Biochemist: The target is a co-chaperone DjlA N-terminal domain-containing protein from Bacillota.

Target sequence: MFLNMLNERESKDFLELALIAMNINGIIKESEKAVFQTYKMETGLQDYELVGKDYNQLVTVFQASTKKVKKAIIIELAGVLDADEEVDENERKWIEKLGIDWGFRNTEIRKMVRWVEDFNDLLKEGYEYINNR

Starting minibinder: NKELEKAQALFFIARQLAKQVAKGYNDEELIRKLLRYARDLEKNATDEETRKQARSAIRAFRWLLRYVGSGSSARFEF

A model of the two together, with the target as the first chain:
Amino acid sequence: MFLNMLNERESKDFLELALIAMNINGIIKESEKAVFQTYKMETGLQDYELVGKDYNQLVTVFQASTKKVKKAIIIELAGVLDADEEVDENERKWIEKLGIDWGFRNTEIRKMVRWVEDFNDLLKEGYEYINNR
Amino acid sequence: NKELEKAQALFFIARQLAKQVAKGYNDEELIRKLLRYARDLEKNATDEETRKQARSAIRAFRWLLRYVGSGSSARFEF
Repeated sequence: MFLNMLNERESKDFLELALIAMNINGIIKESEKAVFQTYKMETGLQDYELVGKDYNQLVTVFQASTKKVKKAIIIELAGVLDADEEVDENERKWIEKLGIDWGFRNTEIRKMVRWVEDFNDLLKEGYEYINNR
Repeated sequence: NKELEKAQALFFIARQLAKQVAKGYNDEELIRKLLRYARDLEKNATDEETRKQARSAIRAFRWLLRYVGSGSSARFEF
């Protein structure tokens, strides 16, 4: 939803950062791969070849981005981590660290993650309305 | 802008549906109906922002149709 706020360079670096997030536990789930494909569709980067950039490099590059862009990234990354029914503690700690590294308060990050979880539940309900009678 | 909000909601439905398709859900007819809705939104859009958002939804639903058509044994690379 919010990836249209990112410029082309930010969008490419976001895909690199999302790859790191999905690899936190060493296995990328099929639901996470599906969400990642929708990131490519939203940004128009279907042909972008991932480089495998380093976490610290990406965090540093995004320091120059606006607070608005950083919030959009946190929200979108929480969305991919919430792609299945389980958000484990390692994934939660990872996104909290990212937000802290960008200067957000932990309570602020937790509210954004909770909002993502609630919004995804509402979108599931919307799908059920369309599919059901 | 109600048109933009509809296009945004439709794209989030595509994302939610992608998660379910990855878990084995494969209602091709529903995906085709949603693709038709996305194309209607693009056709009737009165501003470029709405049109761009509708195109994003169209890309996502077309991708979903190809994914379900190739079967669950097909693996996608990043």

All structures and binding effects here are computed predictions, not experimental results.

What does R to Q at binder position 59 do?

Structural biologist: It is predicted to improve binding greatly. In helix 3, the arginine lies against target M41 and hydrogen-bonds to its backbone, whereas glutamine only grazes it. Elsewhere, binder Q8 gains hydrogen bonds to target M1 and N4, so the benefit may be indirect. This mutant becomes the current lead.

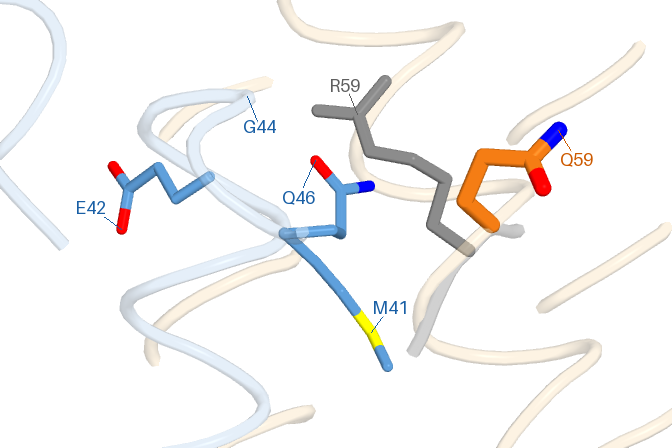
R to Q at position 59 near target M41, E42 and Q46, with the old side chain gray, the new one orange and target residues blue. Throughout, dashed lines are the polar contacts of just the one model drawn; the discussion ignores those that don't recur across predictions.

Biochemist: And E to S at position 77?

Structural biologist: The calculation sees little difference, so the lead stays. This loop residue loses a backbone hydrogen bond to target Q37, which appears dispensable.

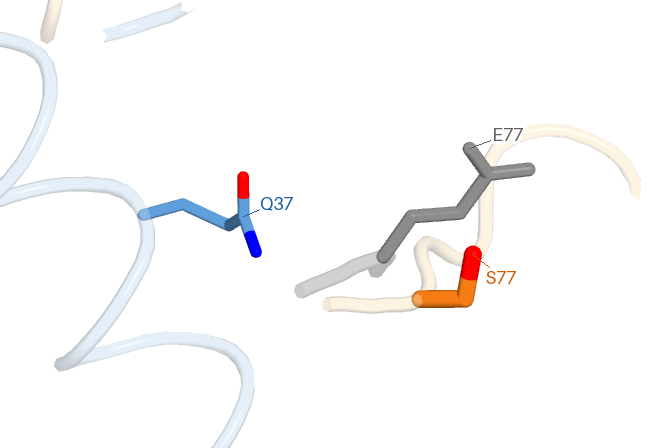
E to S at position 77, beside target Q37.

Biochemist: What about F to M at position 11, L to E at 30 and W to F at 63?

Structural biologist: The calculation favors the trio, and all three carry forward. In helix 1, methionine keeps target E42 but gives up M1 and M41. In helix 2, glutamate newly reaches target Y127. In helix 3, the smaller ring still rests on target Q37 and M41 but leaves A34. No single substitution can take the credit.

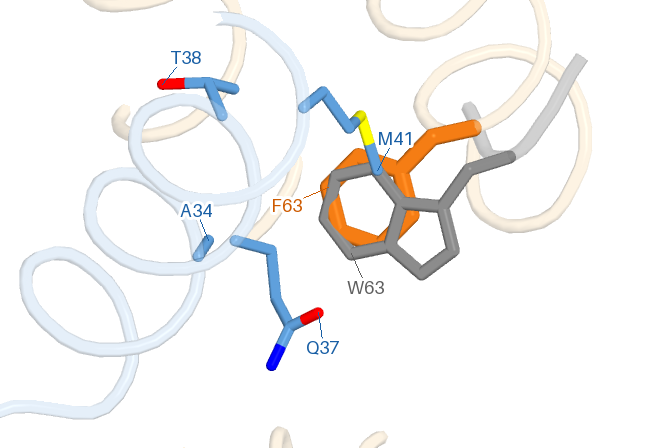
W to F at position 63, with target A34, Q37, T38 and M41.

Biochemist: How does F to D at position 76 fare?

Structural biologist: By the model, it is far less likely to bind. This loop phenylalanine lies across target E30, K33 and A34, with a backbone hydrogen bond to E30. Aspartate holds none of these contacts, plausibly because it offers little nonpolar surface and brings negative charge toward a glutamate.

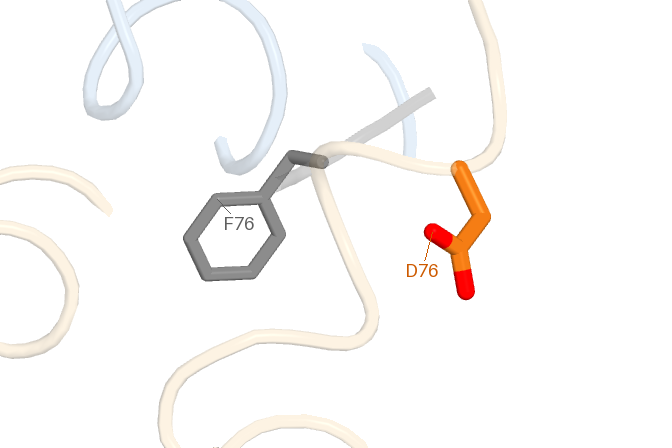
F to D at position 76, with the old binder overlaid on the new pose and no target residue near enough to draw.

Biochemist: Suppose we combine Q to R at position 8, F to I at 12 and K to L at 23.

Structural biologist: That is strongly disfavored by the calculation. All three sit in helix 1. Arginine loses the hydrogen bond to target N4, and leucine cannot make the salt bridge to target D84. Isoleucine keeps target M1 and F119 but no longer reaches I75, W115 or V116. Any of these losses could contribute.

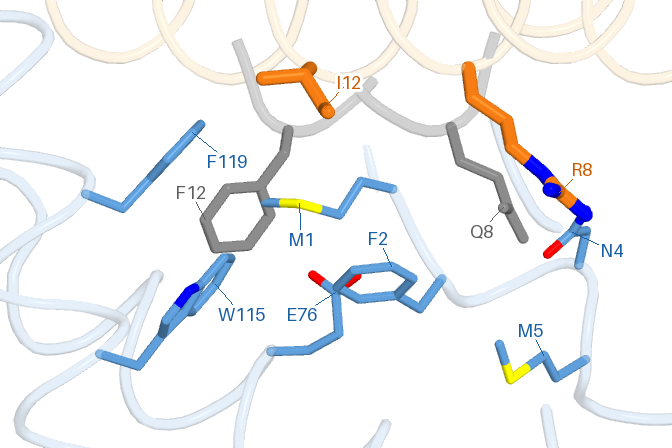
F to I at position 12 and Q to R at 8, with target M1, N4, W115 and F119.

Biochemist: And Y to N at position 25, L to K at 34 and F to M at 76?

Structural biologist: Together they are predicted to impair binding. Binder positions 25, in a loop, and 34, in helix 2, have little target contact before or after. Methionine stays on target K33 and A34 but loses both packing and the backbone hydrogen bond with E30, a possible cause.

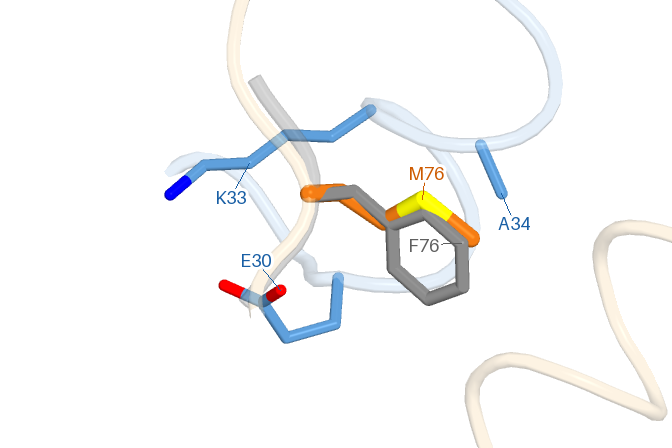
F to M at position 76, with target E30, K33 and A34.

Biochemist: What happens with F to W at position 12?

Structural biologist: This substitution is predicted to be helpful and joins the current lead. Tryptophan retains target M1, I75, V116 and F119, trades W115 for G79, and hydrogen-bonds to N120. The indole probably suits this site because it pairs a broad nonpolar face with an NH donor that phenylalanine lacks.

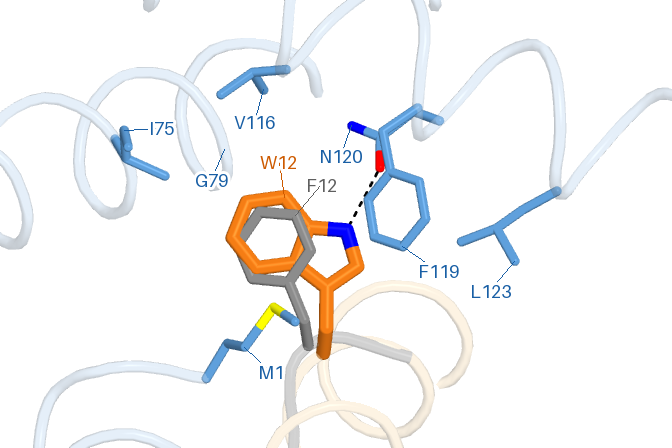
F to W at position 12, among target M1, I75, G79, V116, F119 and N120.

Biochemist: What about Q to A at position 8?

Structural biologist: It is predicted to be harmless, but brings no gain, so glutamine stays. Alanine still sits against target M1 while losing the hydrogen bonds to the M1 backbone and N4. Those bonds seem to add little.

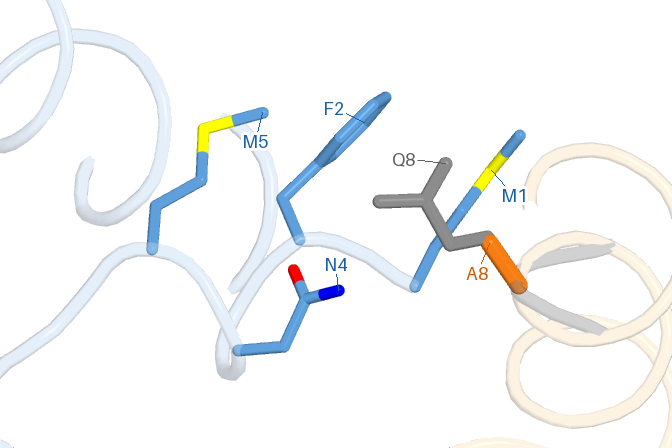
Q to A at position 8, near target M1 and N4.

Biochemist: And I to P at position 13?

Structural biologist: The model makes this mutant less likely to bind. Isoleucine has no lasting target contact, and proline merely brushes target Y127. Lacking a backbone NH, proline may distort helix 1, which would fit binder Q8 losing target M1 and binder W12 losing target G79.

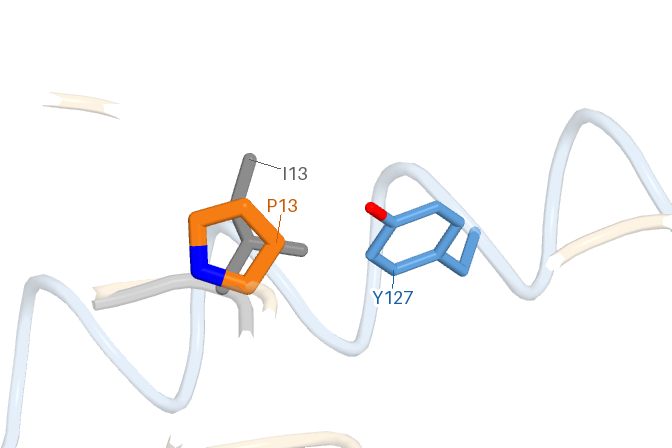
I to P at position 13, beside target Y127.

Biochemist: How about A to G at position 22, F to R at 63 and R to K at 75?

Structural biologist: That set is predicted to be very harmful. Glycine loosens the contact with target S31 and may destabilize helix 1. Arginine keeps target M41 but loses Q37, while the loop lysine settles against target E30 and binder F76 loses its packing there. Their effects cannot be separated.

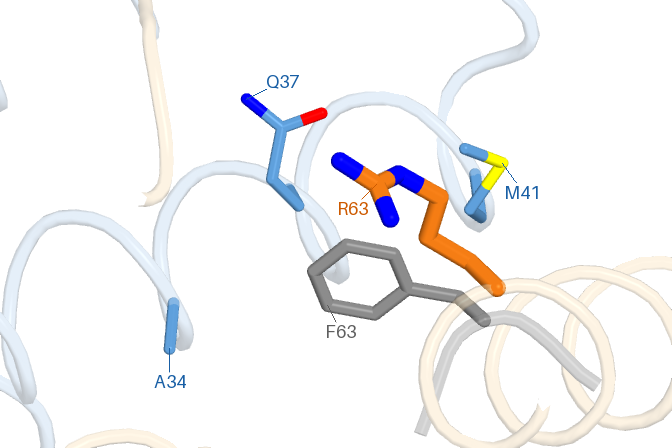
F to R at position 63, with target A34, Q37 and M41.

Biochemist: What comes of Q to H at position 8, A to N at 14 and E to H at 77?

Structural biologist: The calculation strongly disfavors them. Binder H8 loses the hydrogen bonds to target M1 and N4, but alanine loses those harmlessly. Binder H77 keeps the backbone bond to target Q37, and position 14 only skims target T38 either way. These contacts do not explain so large a drop, though asparagine's poor fit to helices might contribute.

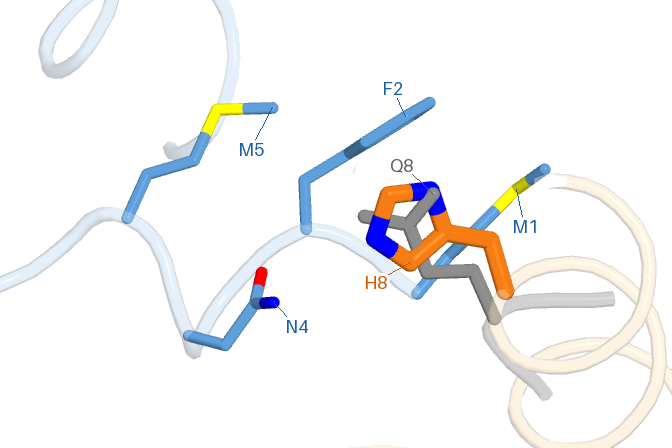
Q to H at position 8, near target M1 and N4.

Biochemist: And Q to G at position 8, R to Q at 15 and F to V at 78?

Structural biologist: This mutant is predicted to impair binding. Glycine nearly lets go of target M1, and glutamine, in helix 1, gives up salt bridges to target E42 and E76. At the binder's tail, valine keeps target K33 and F36 but falls short of the nonpolar L19, M22, I28 and L50.

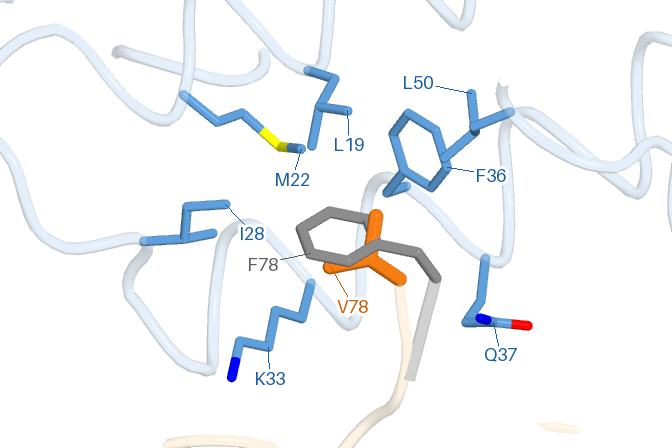
F to V at position 78, among target L19, M22, I28, K33, F36 and L50.

Biochemist: What does R to Q at position 15 do alone?

Structural biologist: It is disfavored by the calculation on its own too. Glutamine still lies against target V35 and Y39 and hydrogen-bonds to E76, but the salt bridges and the hydrogen bond to T38 are gone. This acidic patch appears to want arginine's charge and reach.

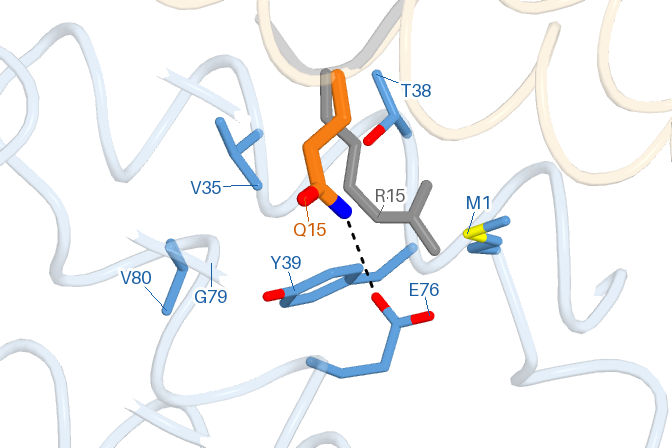
R to Q at position 15, with target V35, T38, Y39 and E76.

Biochemist: What about Q to K at position 16, E to R at 30 and F to V at 76?

Structural biologist: Binding becomes less likely, by the model. Lysine, in helix 1, gains a salt bridge to target E85, and arginine rests on target Y127. Valine, however, touches target K33 and Q37 while losing E30 and A34, which may outweigh those gains.

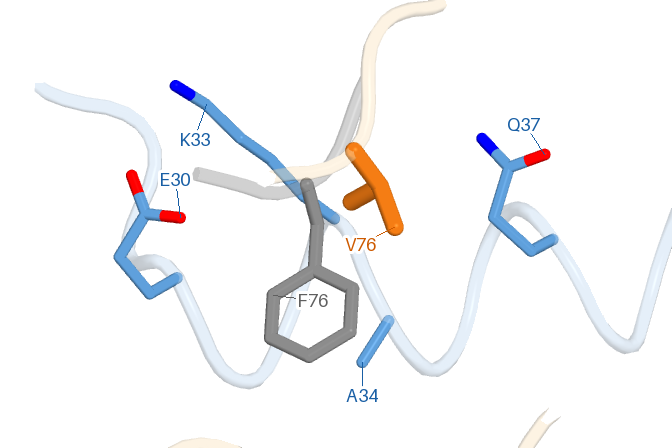
F to V at position 76, with target E30, K33, A34 and Q37.

Biochemist: And I to R at position 13, Q to N at 16 and F to H at 76?

Structural biologist: The combination is predicted to be harmful. Arginine and asparagine add hydrogen bonds to target Y127 and N120, respectively, but histidine makes no lasting contact with the target. Its smaller, more polar ring may be a poor stand-in for phenylalanine.

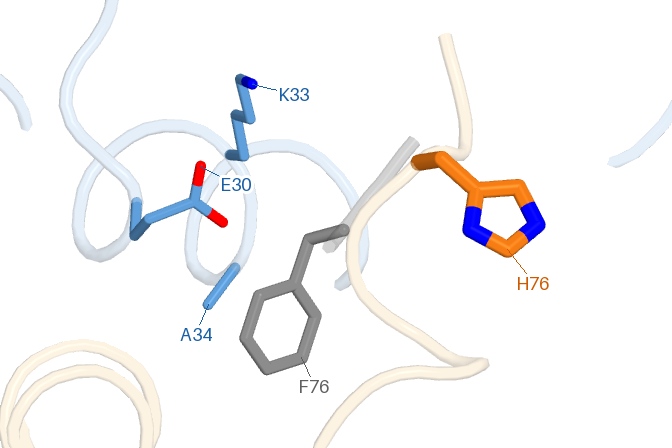
F to H at position 76, with target E30, K33 and A34.

Biochemist: How do Q to N at position 53, R to H at 75 and F to L at 76 fare?

Structural biologist: The calculation disfavors them. In helix 3, asparagine hydrogen-bonds to target N4 but loses E42, while position 75 remains peripheral. Leucine preserves the packing against target E30, K33 and A34, though not the backbone hydrogen bond. Binder Q8 also loses its hydrogen bonds, and the cause remains uncertain.

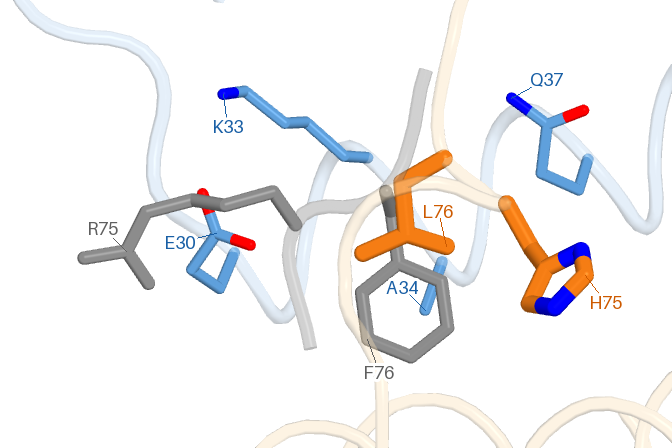
F to L at position 76 and R to H at 75, with target E30, K33, A34 and Q37.

Biochemist: And F to I at position 78?

Structural biologist: Predicted binding is essentially unchanged, so the lead keeps phenylalanine. Isoleucine loses target M22 but retains L19, I28, K33, F36, L50 and the backbone hydrogen bond to K40. This pocket seems to accept nonpolar bulk without an aromatic ring.

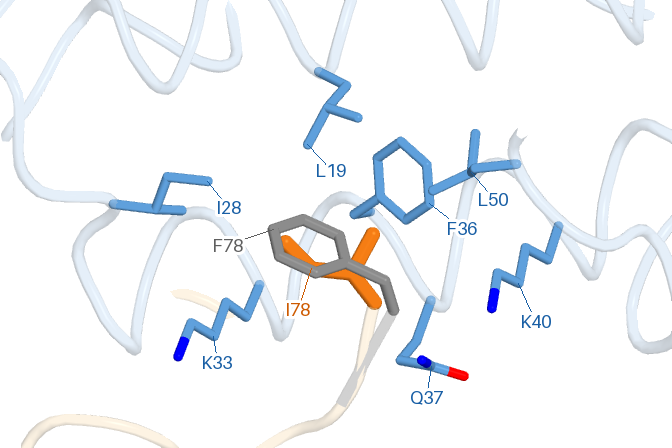
F to I at position 78, among target L19, I28, K33, F36, K40 and L50.

Biochemist: Which design comes out best overall?

Structural biologist: The one carrying F to M at position 11, F to W at 12, L to E at 30, R to Q at 59 and W to F at 63. By the model, it is far more likely to bind than the starting design.

Final sequence: NKELEKAQALMWIARQLAKQVAKGYNDEEEIRKLLRYARDLEKNATDEETRKQARSAIQAFRFLLRYVGSGSSARFEF

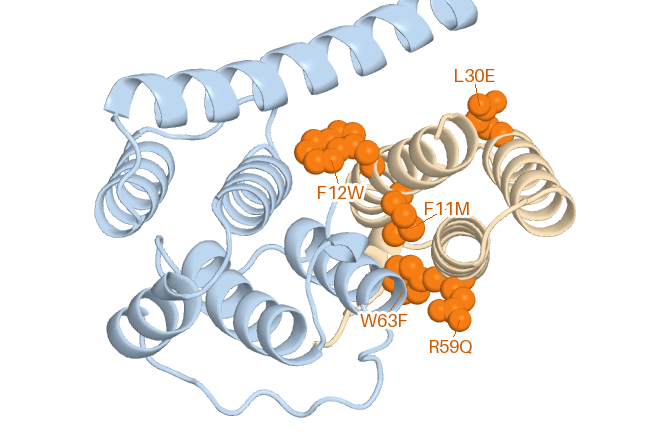
The final complex, with the target pale blue, the binder pale orange and side chains that differ from the start as orange spheres.

Biochemist: So what does this target want from a binder?

Structural biologist: On helix 1, the predictions favor tryptophan at 12, covering the nonpolar patch around target I75, V116 and F119 while bonding to N120, and arginine at 15, pairing with target E42 and E76. On helix 3, they favor glutamine over arginine at 59, which in the final model meets target M41 and hydrogen-bonds to Q46. Binder M11, K23 and F63 also line the interface, though their support comes only from combined substitutions.

In the tail, the predictions favor phenylalanine at 76, against target E30, K33 and A34, and a bulky nonpolar residue at 78, either phenylalanine or isoleucine. Binder position 8 tolerates alanine, and 77 tolerates serine. The predictions argue against proline within helix 1, removing the charge at 15, and replacing F76, especially with aspartate. New polar contacts elsewhere do not rescue the mutants that give up that phenylalanine.